# Mutating a minibinder against a Gallaecimonas RanBP2-type domain-containing protein

Target, the RanBP2-type domain-containing protein from Gallaecimonas (possibly one domain of it): MTESLLYTASNTIEAHLLQGLLGGEGIQVRLDSDLLMGAVGDLPTEVQQVRLWCYPYHLNAARQVLENYFKSVGDDWFCGQCGEHNGGAFEFCWHCRQPRKGN

Starting minibinder: SMEERRRLKGWAIRIIEHIIREIEELGDPQFDFMREMLKEVLEEVKEDDNLTEEELRKIIRTLELAMMKVRKAAQ

Predicted structure:
């Protein structure tokens, strides 16, 4: 059984976060990096792409998790209560749980 | 810009610390793996002074997804 390429992360931190998120869903993901892509021809970048692999039987479920990652979520907003910065996906402030303005 | 990178880094750190606290308060074993991974990510973000603005935004987006998952389980 051969693993399938699921996603290519821009850096190791993104890759580990996605591995953790998918692992929380019961989806085991293996990470590797392509050093040849990072060293080819031009200046090597400090950003190292990391490939995420999973077995085919997880592929549909893993893609669903990643679809939320790629989904357009609207504009960032600042909480009127605590002042914290929130991404567009939050309906309630991540810090103080106050509802987004326009309730 | 360097100011925006610093701000995004602070934002990511605050979110990570908050998710870890919520997982600890929830006490649900399904998040043990995520808690341990987030602890490692927290140290990597604190230590890496070369994360770009684009990289930090991707990290923050993934953290938002993790937080929403923890909050769904708490309902």
């Amino acid at each position: 059984m051969t693993e399938s390429l699921l996603y290519t992360a821009s850096n190791t931190i993104e890759a580990h976060l996605l591995q953790g998120l998918l692992g929380g869903e019961g989806i085991q993901v293996r990470l590797d990096s392509d050093l040849l892509m990072g060293a080819v021809g031009d200046l090597p970048t400090e950003v190292q792409q990391v490939r995420l692999w999973c077995y085919p039987y997880h592929l549909n479920a893993a893609r669903q998790v990643l679809e939320n990652y790629f989904k357009s979520v609207g504009d960032d907003w600042f909480c009127g209560q605590c002042g914290e910065h929130n991404g567009g996906a939050f309906e309630f402030c991540w810090h103080c749980r106050q509802p987004r303005k326009g309730n | 810009s360097m100011e925006e990178r610093r701000r995004l880094k602070g934002w990511a750190i605050r979110i990570i610390e908050h998710i870890i606290r919520e997982i600890e308060e929830l006490g649900d074993p399904q998040f043990d793996f995520m808690r341990e991974m987030l602890k490692e990510v927290l140290e990597e973000v604190k230590e890496d002074d070369n994360l770009t603005e684009e990289e930090l935004r991707k990290i923050i987006r993934t953290l938002e997804l993790a937080m929403m998952k923890v909050r769904k389980a708490a309902q």

All structures and binding effects here are computed predictions, and experiments might show something different.

## Step 1: Arg71→Met

Following Arg71→Met, predicted binding was about the same as for the parent, meaning the best design so far. On binder helix 3, arginine had hydrogen-bonded to the backbone of target Cys93 and Trp94, but sat near the like-charged Arg97. Methionine gave up those bonds, removed the repulsion and reached target Phe90, perhaps an even trade. Arg71 stayed.

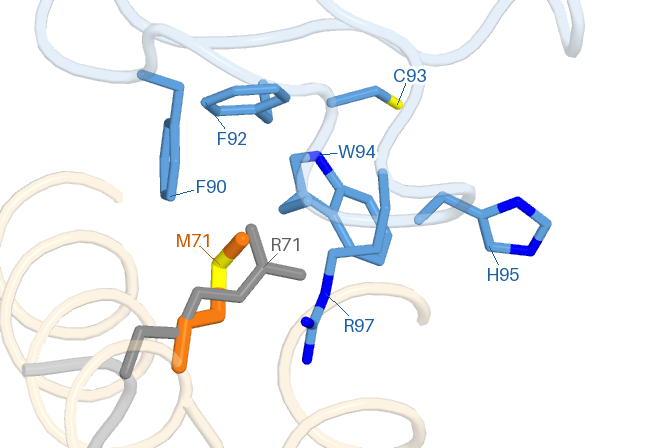
Arg71→Met near target Phe90, Trp94 and Arg97, with the old side chain gray, the new one orange and target residues blue. Here and below, any dashes link polar atoms that lie close in one sampled model; the discussion ignores those that don't recur across predictions.

## Step 2: Arg71→Tyr

In the model, Arg71→Tyr appeared neutral and was set aside. Tyrosine still hydrogen-bonded to the backbone of target Trp94 and added a bond to Arg97, but lost the Cys93 bond and the packing against Trp94.

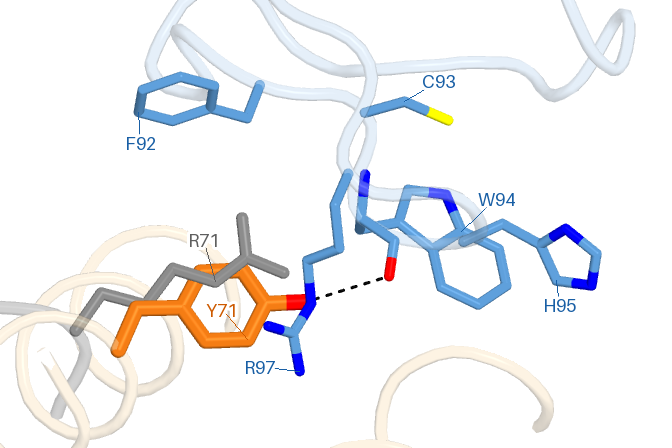
Arg71→Tyr beside target Cys93, Trp94 and Arg97.

## Step 3: Ile15→Phe

The Ile15→Phe variant roughly matched the parent in predicted affinity. From helix 1, phenylalanine kept isoleucine's contact with target Trp94 and extended to Phe90. However, binder Arg14 and Met67 lost their packing against that tryptophan, so the ring may only have redistributed contact. Ile15 remained.

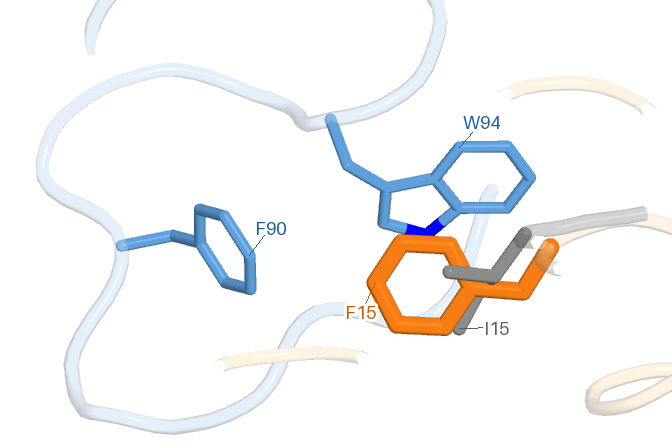
Ile15→Phe with target Phe90 and Trp94.

## Step 4: Arg14→Ser

The short version for Arg14→Ser: binding was predicted to worsen. This helix 1 arginine had formed a salt bridge with target Glu84 and rested against Trp94. Short, uncharged serine could probably do neither, although the variant could not be placed reliably enough to tell. Arg14 was retained.

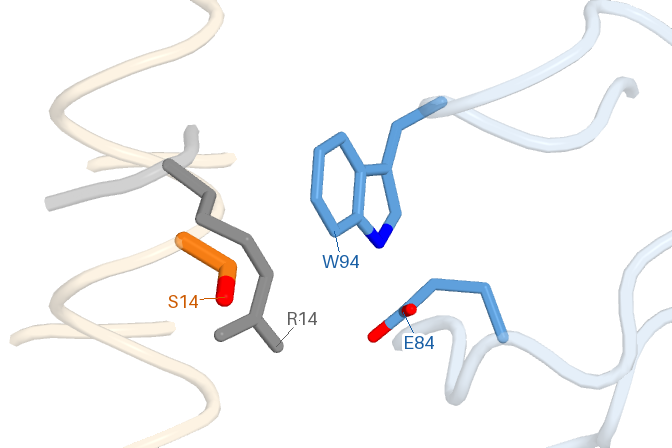
Arg14→Ser with target Glu84 and Trp94.

## Step 5: Met68→Ile

Against the target, Met68→Ile made for an essentially unchanged binder in the prediction. Methionine on helix 3 had touched target Ala89, whereas isoleucine found no consistent partner, suggesting that the contact contributed little. The parent stood.

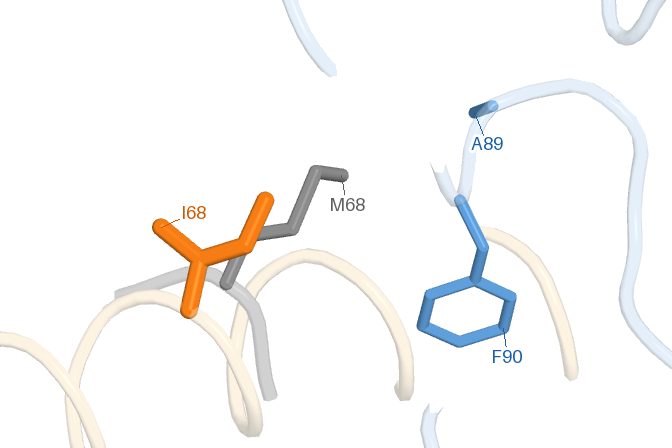
Met68→Ile near target Ala89 and Phe90.

## Step 6: Trp11→Ile

After Trp11→Ile, the modelled complex bound about as well as before. The helix 1 tryptophan had lain against target His85 and Asn86 and hydrogen-bonded to the His85 backbone. Isoleucine preserved only the His85 packing, so the rest seemed dispensable. The mutation was not adopted.

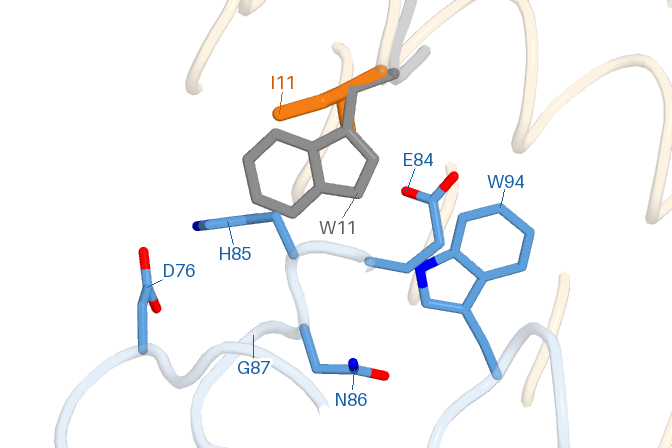
Trp11→Ile beside target His85 and Asn86.

## Step 7: Ile59→Leu

By the calculation, Ile59→Leu appeared to compromise binding and was dropped. Isoleucine on helix 3 had nestled against target Ile13 and Leu17. Leucine is the same size but branches differently, so shape may matter here; with no trustworthy placement for the variant, that remains an inference.

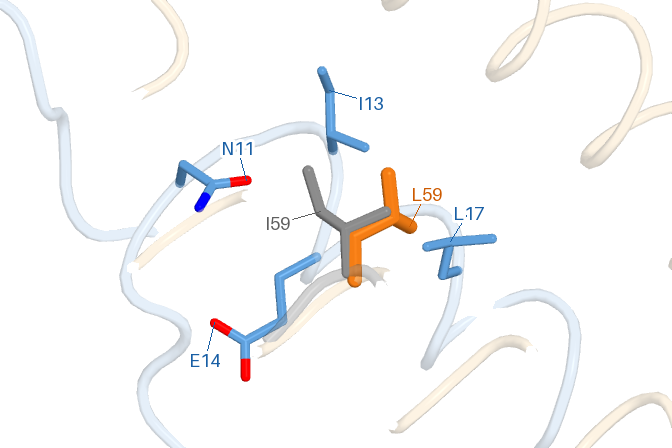
Ile59→Leu laid onto the parent's pose, near target Ile13 and Leu17.

## Step 8: Glu64→His

For Glu64→His, predicted affinity came out about level, and the parent was kept. Glutamate on helix 3 had hydrogen-bonded to the backbone of target Gly87 and touched Phe90. Histidine stayed against Phe90 and exchanged the bond for packing with target Asn86, which may have compensated.

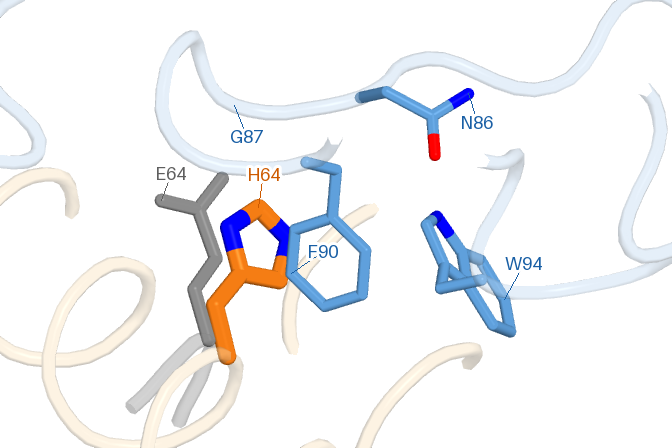
Glu64→His with target Asn86, Gly87 and Phe90.

## Step 9: Ala66→Met

In short, Ala66→Met gave far better predicted binding. Alanine on helix 3 had only grazed target Leu21, while methionine reached both Leu17 and Leu21, probably filling space over this hydrophobic helix face.

Elsewhere, binder Glu55 gained a hydrogen bond to target Asn11, binder Lys58 lost its bond to target Ser10, and binder Thr62 and Leu63 shed some packing. This variant became the parent.

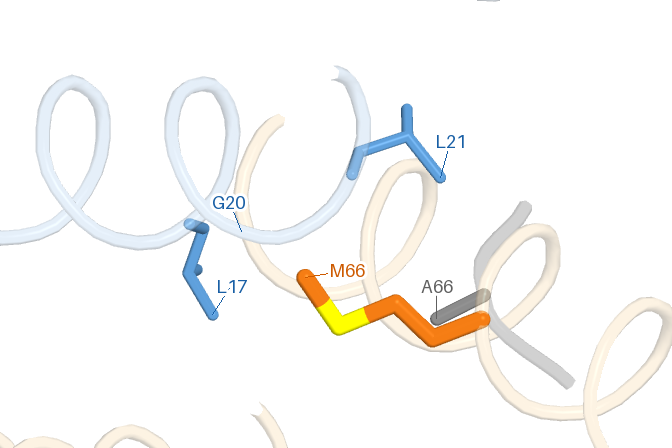
Ala66→Met beside target Leu17, Gly20 and Leu21.

## Step 10: His18→Lys

His18→Lys made for a binder of similar computed strength. Like histidine, lysine reached from helix 1 to target Trp94 and His95, and it added a hydrogen bond to the His95 backbone. Neither that bond nor new contacts elsewhere brought a clear benefit, so His18 stayed.

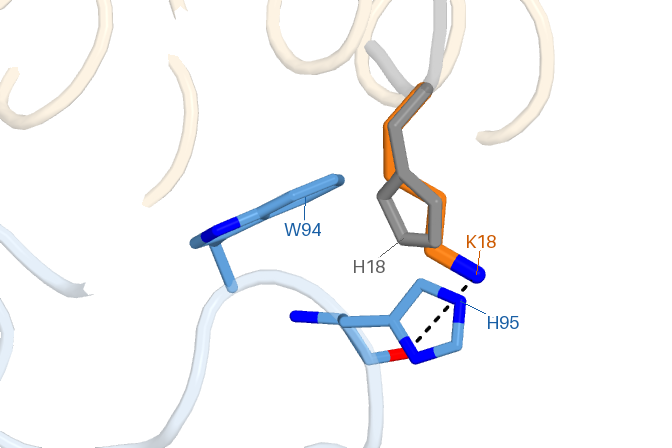
His18→Lys with target Trp94 and His95.

## Step 11: Lys58→Ile

Following Lys58→Ile, the complex showed severely impaired predicted binding. The helix 3 lysine had merely brushed target Tyr7, Ser10, Glu14 and Tyr69. Isoleucine settled against Glu14, but binder Ile59 lost contact with target Leu17, and binder Glu55 and Arg61 lost hydrogen bonds to target Asn11 and Asn68, respectively.

Replacing a positive charge with a nonpolar group beside a glutamate may have unsettled the region. The mutation was discarded.

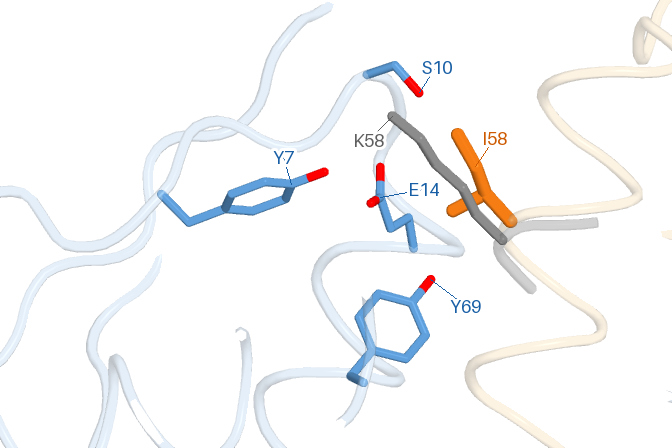
Lys58→Ile among target Tyr7, Ser10, Glu14 and Tyr69.

## Step 12: Thr62→Ile

In the model, Thr62→Ile appeared to boost binding greatly. Threonine on helix 3 already touched target Leu17, Leu21 and Tyr69; isoleucine kept these and added Glu14 and Leu18. Binder Lys69 also gained packing against target Glu25.

Isoleucine branches like threonine but has an ethyl group in place of the hydroxyl, which probably suited the leucine-rich surroundings. It was carried forward with Met66.

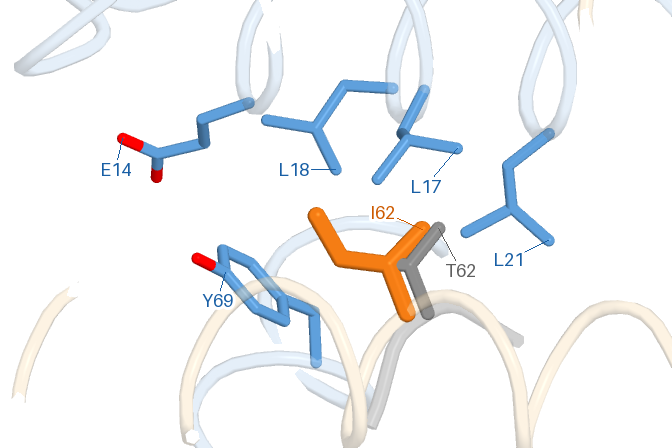
Thr62→Ile among target Glu14, Leu17, Leu18, Leu21 and Tyr69.

## Step 13: Glu40→His

The Glu40→His variant was near parity in predicted affinity and was not kept. Glutamate on helix 2 had touched the target's Met37, while histidine made no lasting contact. That interaction, outside the main site, seemed to matter little.

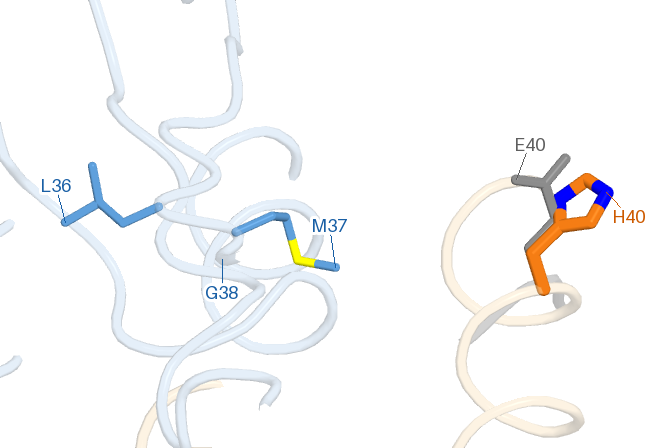
Glu40→His near target Leu36, Met37 and Gly38.

## Step 14: Met37→Ile

The short version for Met37→Ile: better binding was predicted. The binder's Met37, on helix 2, had lain against target His16 and Leu17. Isoleucine held on to His16, and binder Gln30, in a loop, gained a hydrogen bond to the backbone of target Gly24. The shorter side chain may have let the helix settle differently. Ile37 joined the parent.

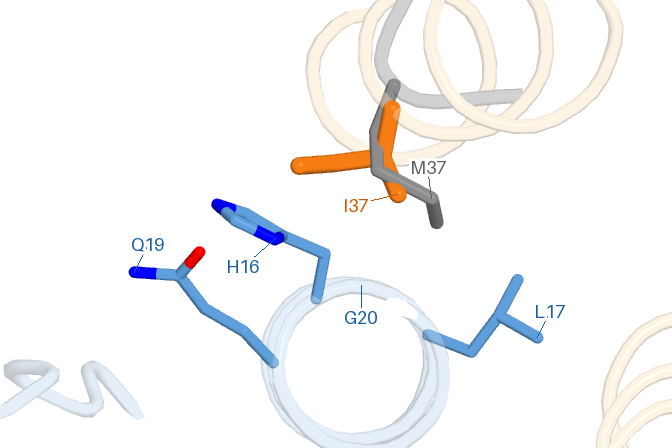
Met37→Ile beside target His16, Leu17, Gln19 and Gly20.

## Step 15: Ile62→Lys

Against the target, Ile62→Lys made for a far worse predicted binder. Lysine touched the same residues as isoleucine, even adding a salt bridge to target Glu14 and a hydrogen bond to Tyr69. Other contacts came and went, with the bond from binder Gln30 among the losses. Burying a charge among leucines probably cost more than the new bonds repaid, and Ile62 stayed.

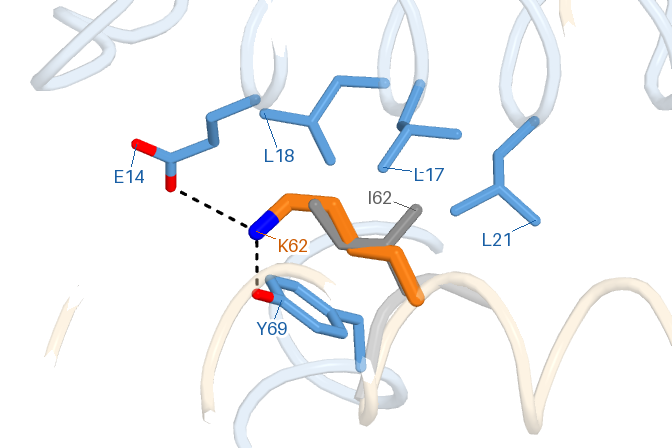
Ile62→Lys among target Glu14, Leu17, Leu18, Leu21 and Tyr69.

## Step 16: Lys58→Leu

After Lys58→Leu, modelled binding was impaired. Both side chains leaned on target Tyr69, so the contacts do not explain the loss. Since isoleucine had also fared badly here, lysine's charge or polarity may have mattered. Lys58 was retained.

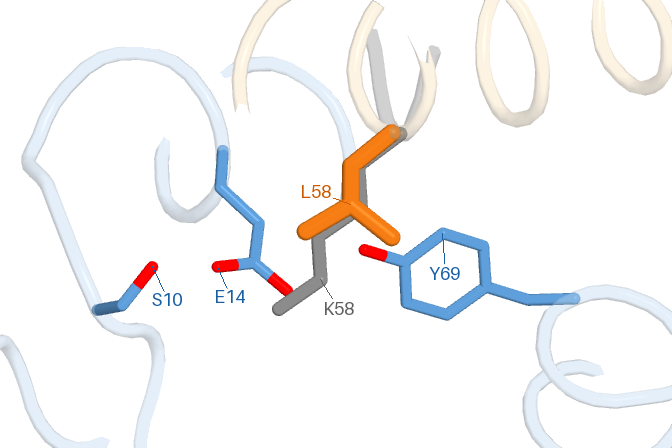
Lys58→Leu near target Ser10, Glu14 and Tyr69.

## Step 17: Ile15→Met

By the calculation, Ile15→Met appeared to improve binding, and it entered the parent. Both side chains touched target Trp94, while binder His18 lost its hydrogen bond to the Trp94 backbone and its contact with target His95. These changes do not account for the gain. Flexible methionine may fit the tryptophan better than branched isoleucine or rigid phenylalanine, though the latter was tried in an earlier parent.

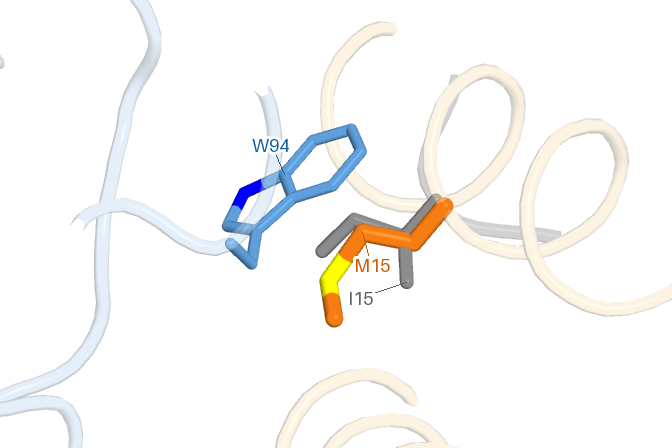
Ile15→Met beside target Trp94.

## Step 18: Met68→Trp

With Met68→Trp, predicted affinity was about even. Methionine now touched target Ala89 and Phe90; tryptophan kept only Phe90, and binder Ile37 lost an apparently marginal contact with target Leu17. Extra bulk offered no evident advantage, so Met68 stayed.

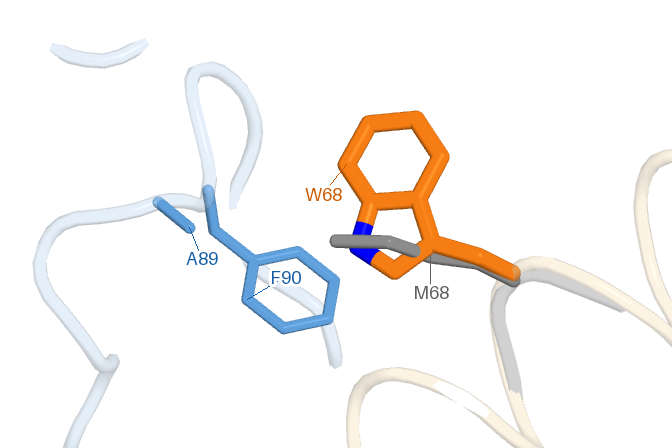
Met68→Trp with target Ala89 and Phe90.

## The resulting design

The best design carried Ile15→Met/Met37→Ile/Thr62→Ile/Ala66→Met. It was predicted to bind far better than the start, with a confidently modelled interface.

Its sequence: SMEERRRLKGWAIRMIEHIIREIEELGDPQFDFMREILKEVLEEVKEDDNLTEEELRKIIRILELMMMKVRKAAQ

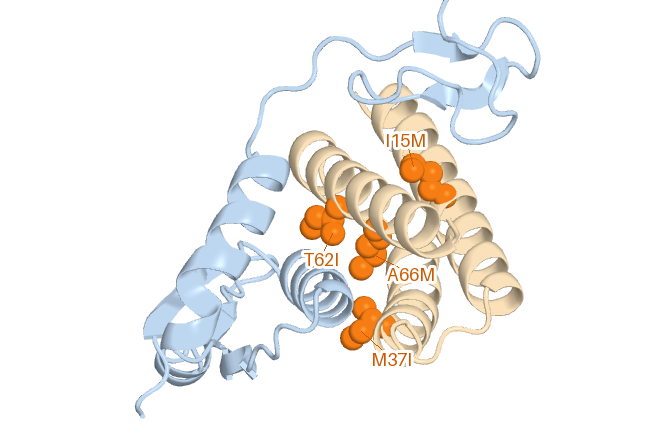
The whole final complex, with the target pale blue, the binder pale orange and side chains that differ from the start as orange spheres.

## What this target wants from a binder

The predictions chiefly favor hydrophobic coverage of the target helix bearing Ile13, Leu17, Leu18 and Leu21. Binder Ile62 and the long Met66 brought the largest gains, and isoleucine was preferred to methionine at 37 and to leucine at 59.

At a second patch, around target Trp94 and Glu84, they favor flexible methionine at binder position 15 and a salt-bridging arginine at 14. Binder positions 11, 18, 40, 64, 68 and 71 tolerated the replacements tried, without clear benefit.

The predictions argue against lysine at binder position 62, serine at 14, and branched hydrophobic residues in place of Lys58. They favor side chains whose shape and polarity suit their surroundings, while an added hydrogen bond or salt bridge was, alone, a poor guide to computed binding.